Student: A valine on one of the target's helices has several binder side chains gathered around it. The target is small ribosomal subunit protein bS20 from Myxococcia, and the binder is a nanobody, numbered sequentially rather than by an antibody scheme.

The target sequence: MANHKSALKRNRQNIKRREANRVLRSGMRTQLKKAREEIQKGGADWKEGEVKAAVRSLAAMAQKGILKRTTASRRISRLMKAANAS

The starting binder: QVQLVETGGGLVQAGGSLRLSCAASGRSFSALYMAWFRQAPGTEREFVALISGNGATAYADSVKGRFVISRDNDKNMAYLQMNSLKSEDTAIYYCGAARFIVDAGIVPPSQIEYWGQGTQVTVSS

Modelled complex:
């Protein structure tokens, strides 16, 4: 009884976590798209606007383990470099 | 800044349906997470539903299967279709928006950057 309830609870928590992570990844993709659009317009400031939001999102996803820290670092570096060159 | 205005609340009998609308003004609607929360008297504001800019959704367990969140990025609108309403769904419903969410399973109110004024939904038995 107790082991069956614990297994059901863990399964429900796993499903809920996967659904939540899917929403967070979807939101991150949108923010990356908006940041790239801002950079293409020129004059982007990585400390403000959509580039800042994308950097924060990448860092948060790395903190949660949804994105590898090395991947997040590389993407953040690329965004900041592109924003500075624009 | 983003301003949010909810409409569509009212009185409905149990088992009925209502559709709430949230009109957003301000910048970059498609970059925002949109959410619905609700608050019954004497309780804290509770998470109902979340939708990302690309349309990925999450729901509170209590409304899953009965409520559908959606958005129209061309019109800067978010919607909550509420079906099979129960008396326990009676609350003030708030539209919320945020550019940055870290917990999409149960979104705490502290993650919401912009709030509407709320619209009353009353479900009679």
């Amino acid at each position: 009884m107790a082991n069956h309830k614990s297994a059901l609870k863990r399964n429900r928590q796993n499903i809920k976590r996967r659904e939540a992570n899917r929403v967070l990844r979807s939101g991150m993709r949108t923010q990356l798209k908006k940041a790239r659009e801002e950079i293409q317009k020129g004059g982007a400031d990585w400390k403000e606007g959509e580039v800042k939001a994308a950097v924060r999102s990448l860092a948060a996803m790395a903190q949660k383990g949804i994105l590898k820290r090395t991947t997040a670092s590389r993407r953040i570096s690329r965004l900041m470099k592109a924003a500075n060159a624009s | 800044q983003v301003q949010l205005v909810e409409t569509g609340g009212g009185l409905v009998q149990a088992g009925g349906s209502l559709r709430l609308s949230c009109a957003a003004s301000g910048r970059s609607f498609s970059a925002l997470y949109m959410a619905w929360f609700r608050q019954a008297p004497g309780t804290e504001r509770e998470f109902v539903a979340l939708i990302s800019g690309n349309g990925a959704t999450a729901y509170a367990d209590s409304v899953k299967g009965r409520f559908v969140i959606s958005r129209d990025n061309d019109k800067n609108m978010a919607y909550l279709q509420m079906n099979s309403l129960k008396s326990e769904d009676t609350a003030i419903y708030y539209c919320g928006a945020a550019r940055f969410i870290v917990d999409a399973g149960i979104v705490p109110p502290s993650q919401i950057e912009y709030w509407g004024q709320g619209t009353q939904v009353t479900v009679s038995s």

Tutor: That is target Val23, met by binder Tyr33, Leu50, Ala56 and Ala104. Every structure and every shift in binding here is computed, with no measurement to confirm it. Each mutant changes the binder and is compared with the parent, the best design so far.

Student: Ala58 in CDR2 only grazes target Val23. Would you keep Ala58→Tyr or drop it?

Tutor: Keep it; predicted binding improves, so this becomes the parent. The ring rests against target Glu19 and Ala20, probably covering surface that a methyl group cannot reach. Elsewhere, binder Ser30 gains a hydrogen bond to target Lys34, while binder Arg99 loses its backbone bond to target Gln31.

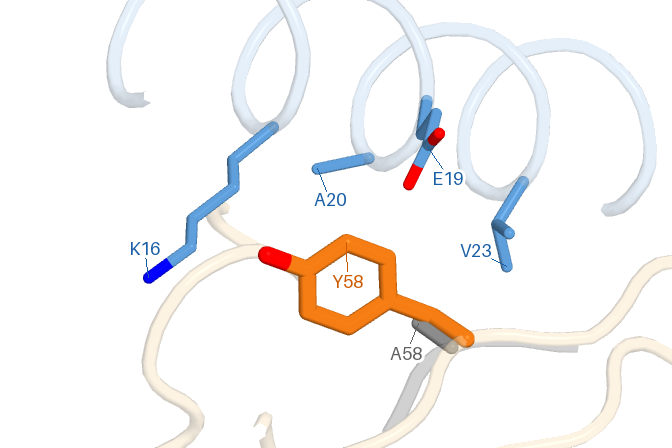
Ala58→Tyr, with the old side chain gray, the new one orange, and target Lys16, Glu19, Ala20 and Val23 blue. Here and below, any dashes link polar atoms that lie close in one sampled model; a bond that most other predictions lack is treated as absent in the text.

Student: Ala56 contacts target Val23, Phe100 lies on target Arg56, Ser57 and Ala60, and Ile101 meets target Leu24. Would you expect Ala56→Gly/Phe100→Leu/Ile101→Asp to bind less well than the parent?

Tutor: Yes, far weaker binding is predicted, with no reliable placement on the target. A carboxylate against a leucine is a plausible cause, though the substitutions cannot be separated.

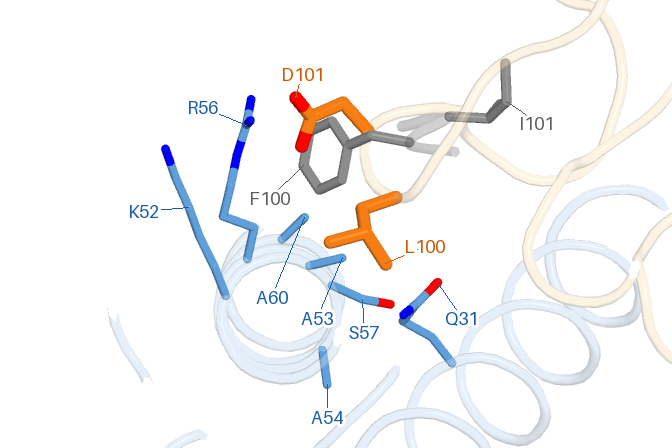
Phe100→Leu/Ile101→Asp overlaid on the parent's pose, near target Ala53, Arg56, Ser57 and Ala60.

Student: Does Phe100→Val alone, removing that CDR3 ring from target Arg56, Ser57 and Ala60, make a better binder?

Tutor: It does in the prediction, and it is carried forward. Val100 contacts target Ala53, while binder Val102 takes up target Ala60, so the loop may settle differently around a smaller residue. The gain comes despite binder Arg27 approaching the similarly charged target Lys41.

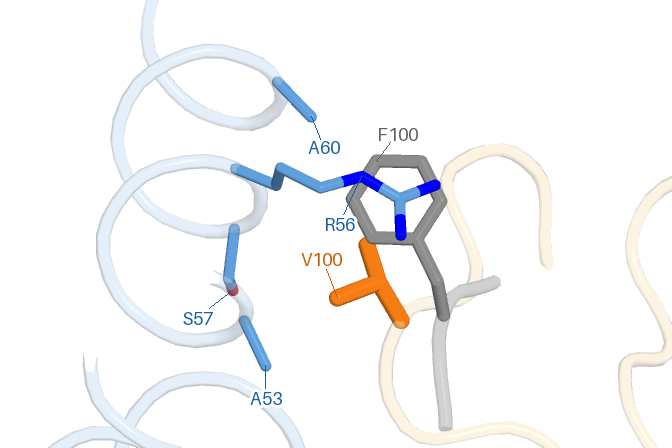
Phe100→Val beside target Ala53, Arg56, Ser57 and Ala60.

Student: Ser28 hydrogen-bonds to target Glu50, Tyr58 covers target Glu19 and Ala20, and Asp103 brushes target Leu24 and Lys64. Where does Ser28→Asp/Tyr58→His/Asp103→Pro land relative to the parent?

Tutor: Far below it in predicted binding, without a convincing bound structure. Asp28 might repel target Glu50, and proline might distort CDR3.

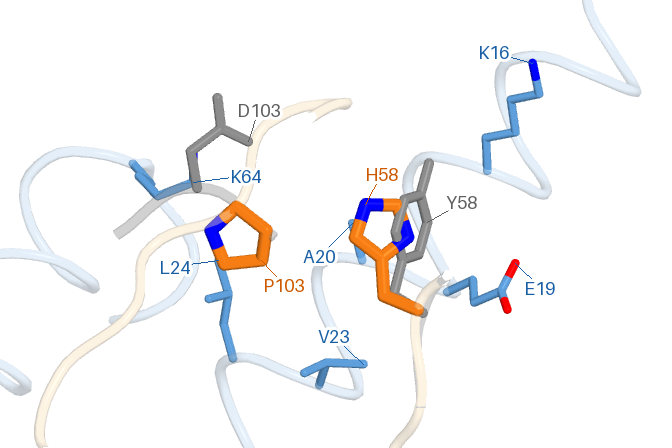
Tyr58→His/Asp103→Pro laid onto the parent's pose, with target Glu19, Ala20, Leu24 and Lys64.

Student: Ala56 touches target Val23; Val102 meets target Ala60 and makes a backbone hydrogen bond to target Lys64; Ala104 nestles among target Ala20, Val23 and Leu24. How would you describe the impact of Ala56→Gly/Val102→Pro/Ala104→Pro?

Tutor: Strongly negative, according to the prediction, and the docking becomes uncertain. Proline restricts the backbone and lacks an amide hydrogen, so two of them could upset the loop's shape.

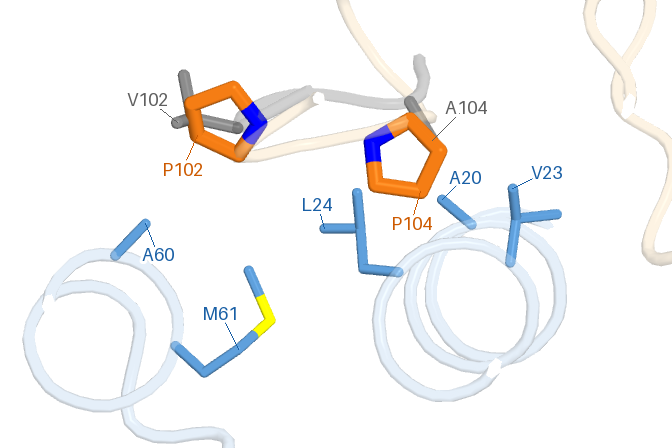
Val102→Pro/Ala104→Pro superimposed on the parent's pose, near target Ala20, Val23, Leu24 and Ala60.

Student: Would you keep Ala104→Val by itself, in that niche between target Ala20, Val23 and Leu24?

Tutor: Drop it; computed binding suffers greatly, and no trustworthy complex emerges. The alanine apparently sits so close to the helix that two extra methyl groups do not fit.

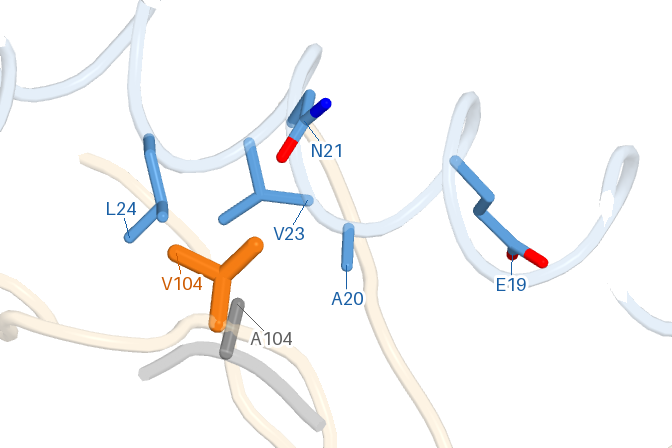
Ala104→Val overlaid on the parent's pose, against target Ala20, Val23 and Leu24.

Student: Thr57 skims target Val23, Tyr58 rests on target Glu19 and Ala20, and Val100 on target Ala53. Should Thr57→Arg/Tyr58→Ile/Val100→Trp bind less well than the parent?

Tutor: Yes, weaker binding is expected. Arg57 scarcely reaches target Arg22 and Val23, Ile58 contacts target Glu19, Ala20 and Val23, and Trp100 leans on target Arg56. Binder Arg99 regains its bond to target Gln31, but binder Val102 leaves target Ala60. The bulky indole may shift CDR3, although these mixed changes give no clear explanation.

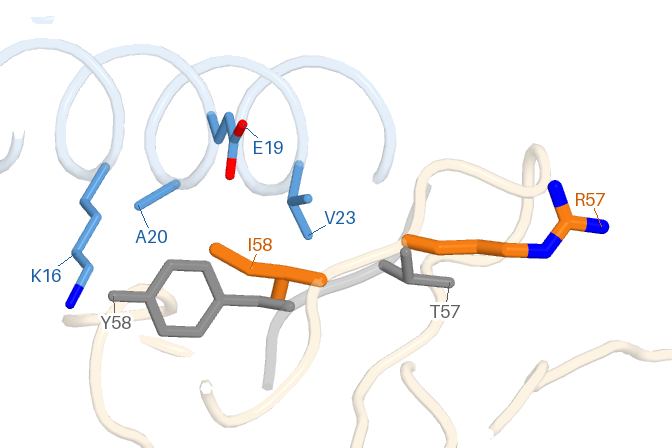
Thr57→Arg/Tyr58→Ile with target Lys16, Glu19, Ala20 and Val23.

Student: Ala31 in CDR1 sits against target Lys34. Does Ala31→Glu make this a better binder?

Tutor: No, a much worse one is predicted, with no dependable binding geometry. A nearby lysine does not guarantee a salt bridge. Glutamate may be too long for the space, or be repelled by target Glu50.

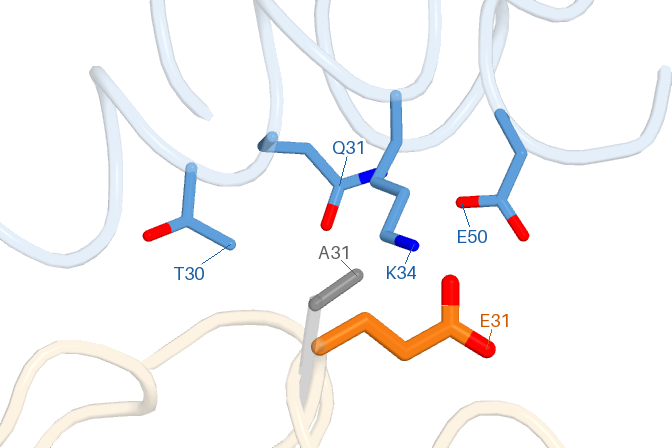
Ala31→Glu near target Thr30, Gln31, Lys34 and Glu50.

Student: Ser28 and Ser30 hydrogen-bond to target Glu50 and Lys34 respectively, and Tyr33 lies over target Val23 and Gly27. Where does Ser28→Asn/Ser30→Thr/Tyr33→Gly land?

Tutor: Far below the parent in the modelling, which cannot place it with confidence. A helix glycine leaves a hollow that a ring can cover, so losing Tyr33 is my main suspect, though it is not isolated.

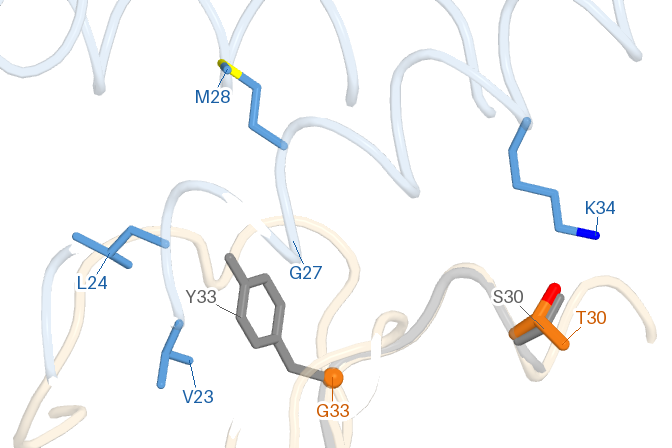
Ser30→Thr/Tyr33→Gly laid onto the parent's pose, with target Val23, Gly27 and Lys34.

Student: Back to Ala104, among target Ala20, Val23 and Leu24. What is the impact of Ala104→Leu?

Tutor: Most likely very negative; the prediction finds no credible bound arrangement. Valine and leucine both suit a nonpolar patch chemically, so their shared result points to a size limit.

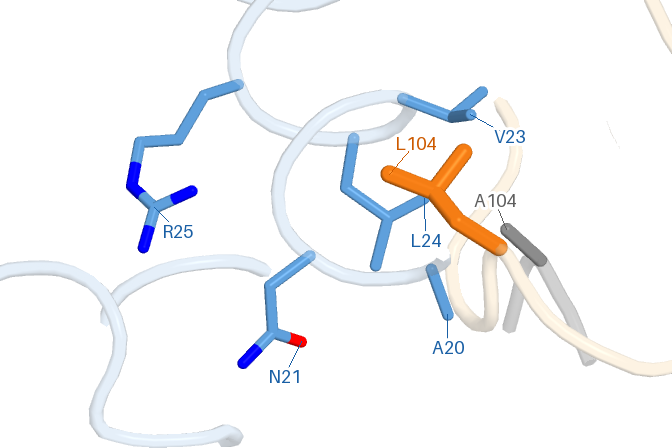
Ala104→Leu superimposed on the parent's pose, beside target Ala20, Val23 and Leu24.

Student: Ser52 touches and hydrogen-bonds to target Ser26, Ala56 meets target Val23, and Asp103 grazes target Leu24 and Lys64. Keep or drop Ser52→Val/Ala56→Lys/Asp103→Glu?

Tutor: Drop it; predicted binding falls steeply, and the pose is unresolved. Valine lacks the bonding hydroxyl, and lysine may crowd the helix near the positive target Arg22. The change at binder position 103 could also contribute.

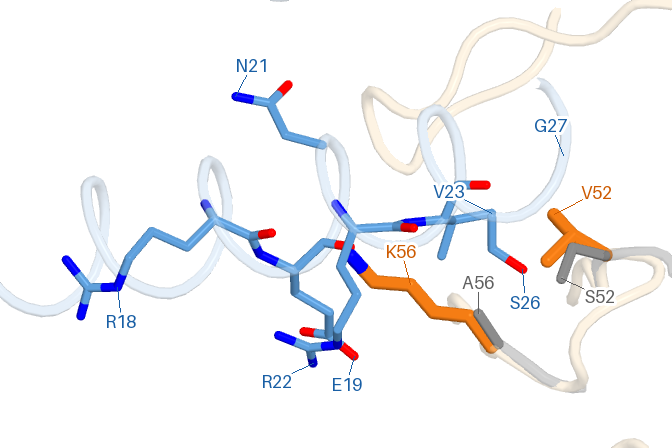
Ser52→Val/Ala56→Lys overlaid on the parent's pose, near target Arg22, Val23 and Ser26.

Student: Asn54 hydrogen-bonds to target Thr30, Tyr58 covers target Glu19 and Ala20, and Val100 touches target Ala53. Would you anticipate weaker binding from Asn54→Gly/Tyr58→Arg/Val100→Phe?

Tutor: No, better binding is predicted, and all three enter the parent. Arg58 forms a salt bridge with target Glu19 while still touching target Ala20. Gly54 only brushes target Ser26 and Thr30, and Phe100 returns to target Arg56, Ser57 and Ala60. Binder Val102 gives up that alanine, and binder Arg99 recovers its bond to target Gln31. The charge pair is an appealing explanation, since phenylalanine earlier trails valine, but the credit belongs to the set.

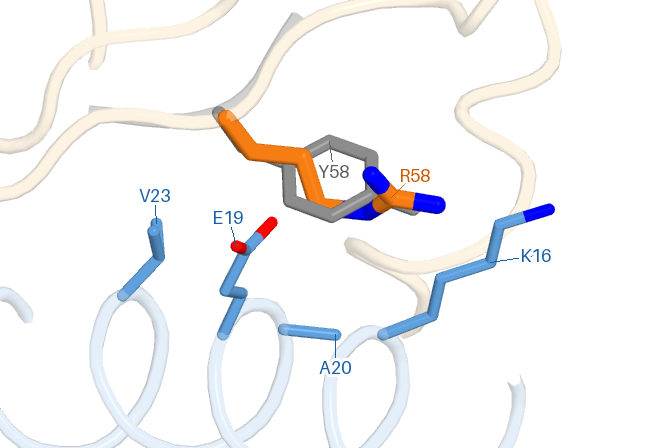
Tyr58→Arg with target Lys16, Glu19, Ala20 and Val23.

Student: Ser28 hydrogen-bonds to target Glu50. Arg99 forms a salt bridge with that glutamate, touches target Ala53 and has a backbone bond to target Gln31. Gly105 hardly reaches target Ala20. Does Ser28→His/Arg99→Leu/Gly105→Leu make a better binder?

Tutor: Yes, by prediction, and it becomes the parent. His28 both bonds to and rests against target Glu50, Leu99 keeps the contacts with target Gln31 and Ala53, and Leu105 reaches target Lys16. The added packing may outweigh losing the salt bridge and binder Phe100's contact with target Ser57.

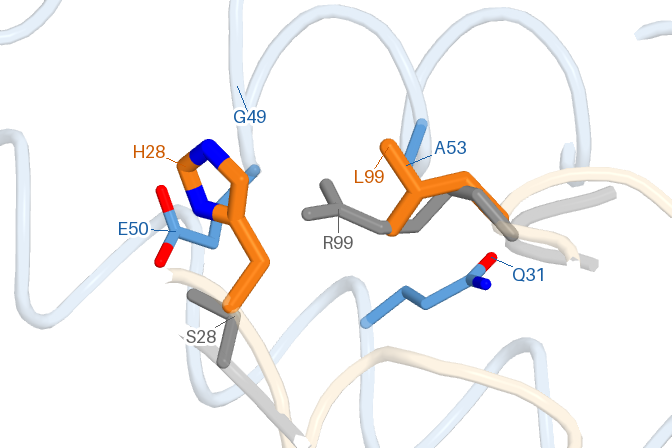
Ser28→His/Arg99→Leu beside target Gln31, Glu50 and Ala53.

Student: Binder Asp103 now has no lasting contact with the target. Where does Asp103→Ser land?

Tutor: Far below the parent in computed binding. Serine has no regular partner on the target either, so the contacts do not explain it. Perhaps the aspartate supports the loop's shape, or its charge suits this very basic target.

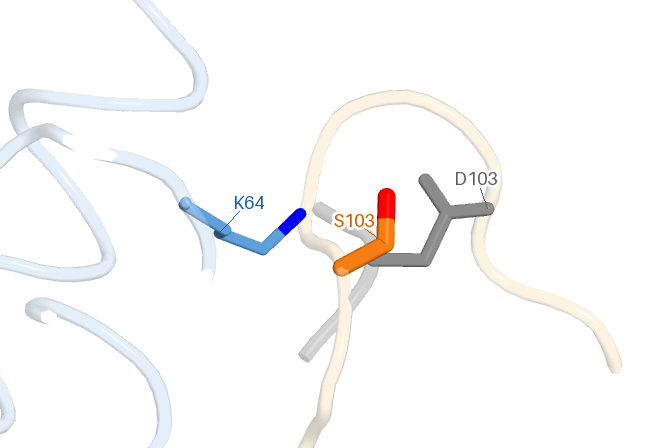
Asp103→Ser with target Lys64.

Student: His28 engages target Glu50, Arg58 target Glu19 and Ala20, and Phe100 target Arg56 and Ala60. How would you describe the impact of His28→Ala/Arg58→Tyr/Phe100→Val?

Tutor: Sharply negative, the prediction suggests. Ala28 nearly loses target Glu50, Tyr58 covers target Glu19 and Ala20 without a salt bridge, and Val100 touches only target Arg56. Binder Val102 also loses its bond to target Lys64, and binder Ala104 its contact with target Val23. Tyr58 and Val100 each help an earlier parent, so a residue's value probably depends on what it replaces and what surrounds it.

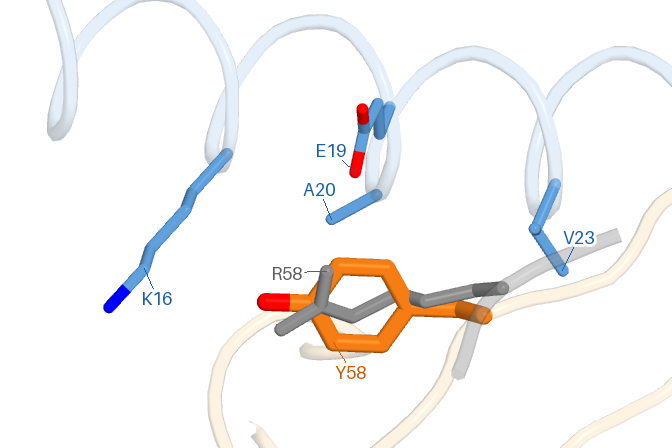
Arg58→Tyr near target Lys16, Glu19, Ala20 and Val23.

Student: Gln111 in CDR3 makes no consistent target contact. Would you keep Gln111→Asn?

Tutor: Either way; predicted binding is about the same, and the parent stays. Asn111 also remains off the interface, which probably explains it. A salt bridge appears between binder Asp103 and target Arg17, without evident benefit.

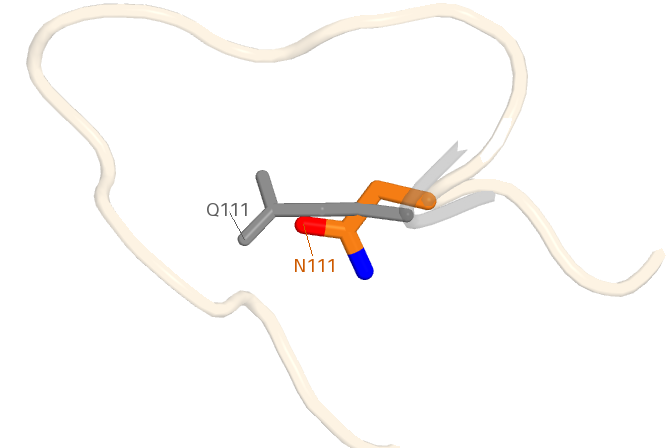
Gln111→Asn, with no target residue near enough to draw.

Student: In this parent, Gly54 makes a backbone hydrogen bond to target Thr30. Would you expect Gly54→Ser to bind less well?

Tutor: Yes, weaker binding is expected, so glycine stays. Serine retains that bond and adds others to target Ser26 and Thr30, so the contacts alone do not account for the loss. The turn may favor glycine's backbone freedom, or the new bonds may not repay the cost of shedding water.

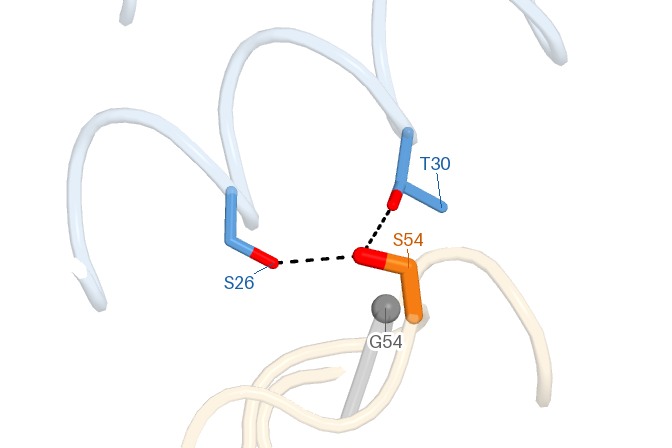
Gly54→Ser beside target Ser26 and Thr30.

Student: Which design is best overall?

Tutor: The one carrying Ser28→His/Asn54→Gly/Ala58→Arg/Arg99→Leu/Gly105→Leu. It is predicted to bind far better than the start, with moderate confidence in the modelled interface.

Its sequence: QVQLVETGGGLVQAGGSLRLSCAASGRHFSALYMAWFRQAPGTEREFVALISGGGATRYADSVKGRFVISRDNDKNMAYLQMNSLKSEDTAIYYCGAALFIVDALIVPPSQIEYWGQGTQVTVSS

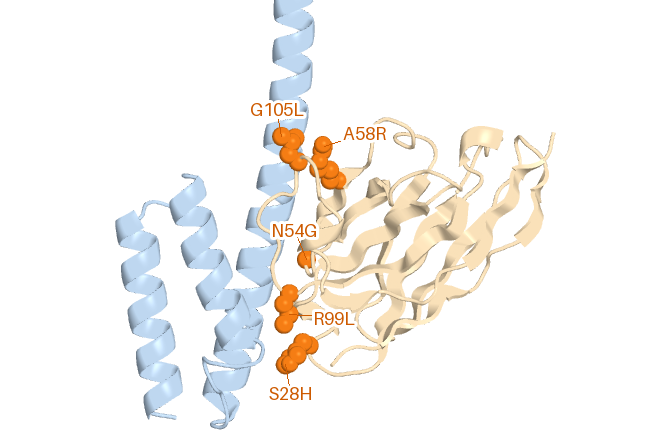
The final complex, with the target pale blue, the binder pale orange, and side chains that differ from the start as orange spheres.

Student: So what does this target want from a binder?

Tutor: The predictions favor a close, nonpolar fit over target Ala20, Val23, Leu24 and Gly27, supplied by binder Tyr33, Leu50, Ala56, Ile101 and Ala104. The evidence is clearest for keeping Ala104 small. Beside that core, they favor compact hydrogen-bonding residues: binder Ser52 at target Ser26, and binder Gly54 at target Thr30.

Charged target residues get complementary partners in the best model. Binder Arg58 and Lys64 pair with target Glu19, binder Asp61 and Leu105 meet target Lys16, and binder His28 bonds to target Glu50. In CDR3, hydrophobic Leu99 and Phe100 cover target Ala53, Arg56 and Ala60, with backbone bonds from Leu99 and Val102 to target Gln31 and Lys64. The retained substitutions arrive in groups, so their individual worth is uncertain.

On the binder, the predictions disfavor extra bulk at 104, glutamate at 31, serine for Gly54, and serine for Asp103, however idle that aspartate looks. Less directly, they argue against prolines in the contacting stretch of CDR3, charges in the nonpolar core, and removing the ring of Tyr33.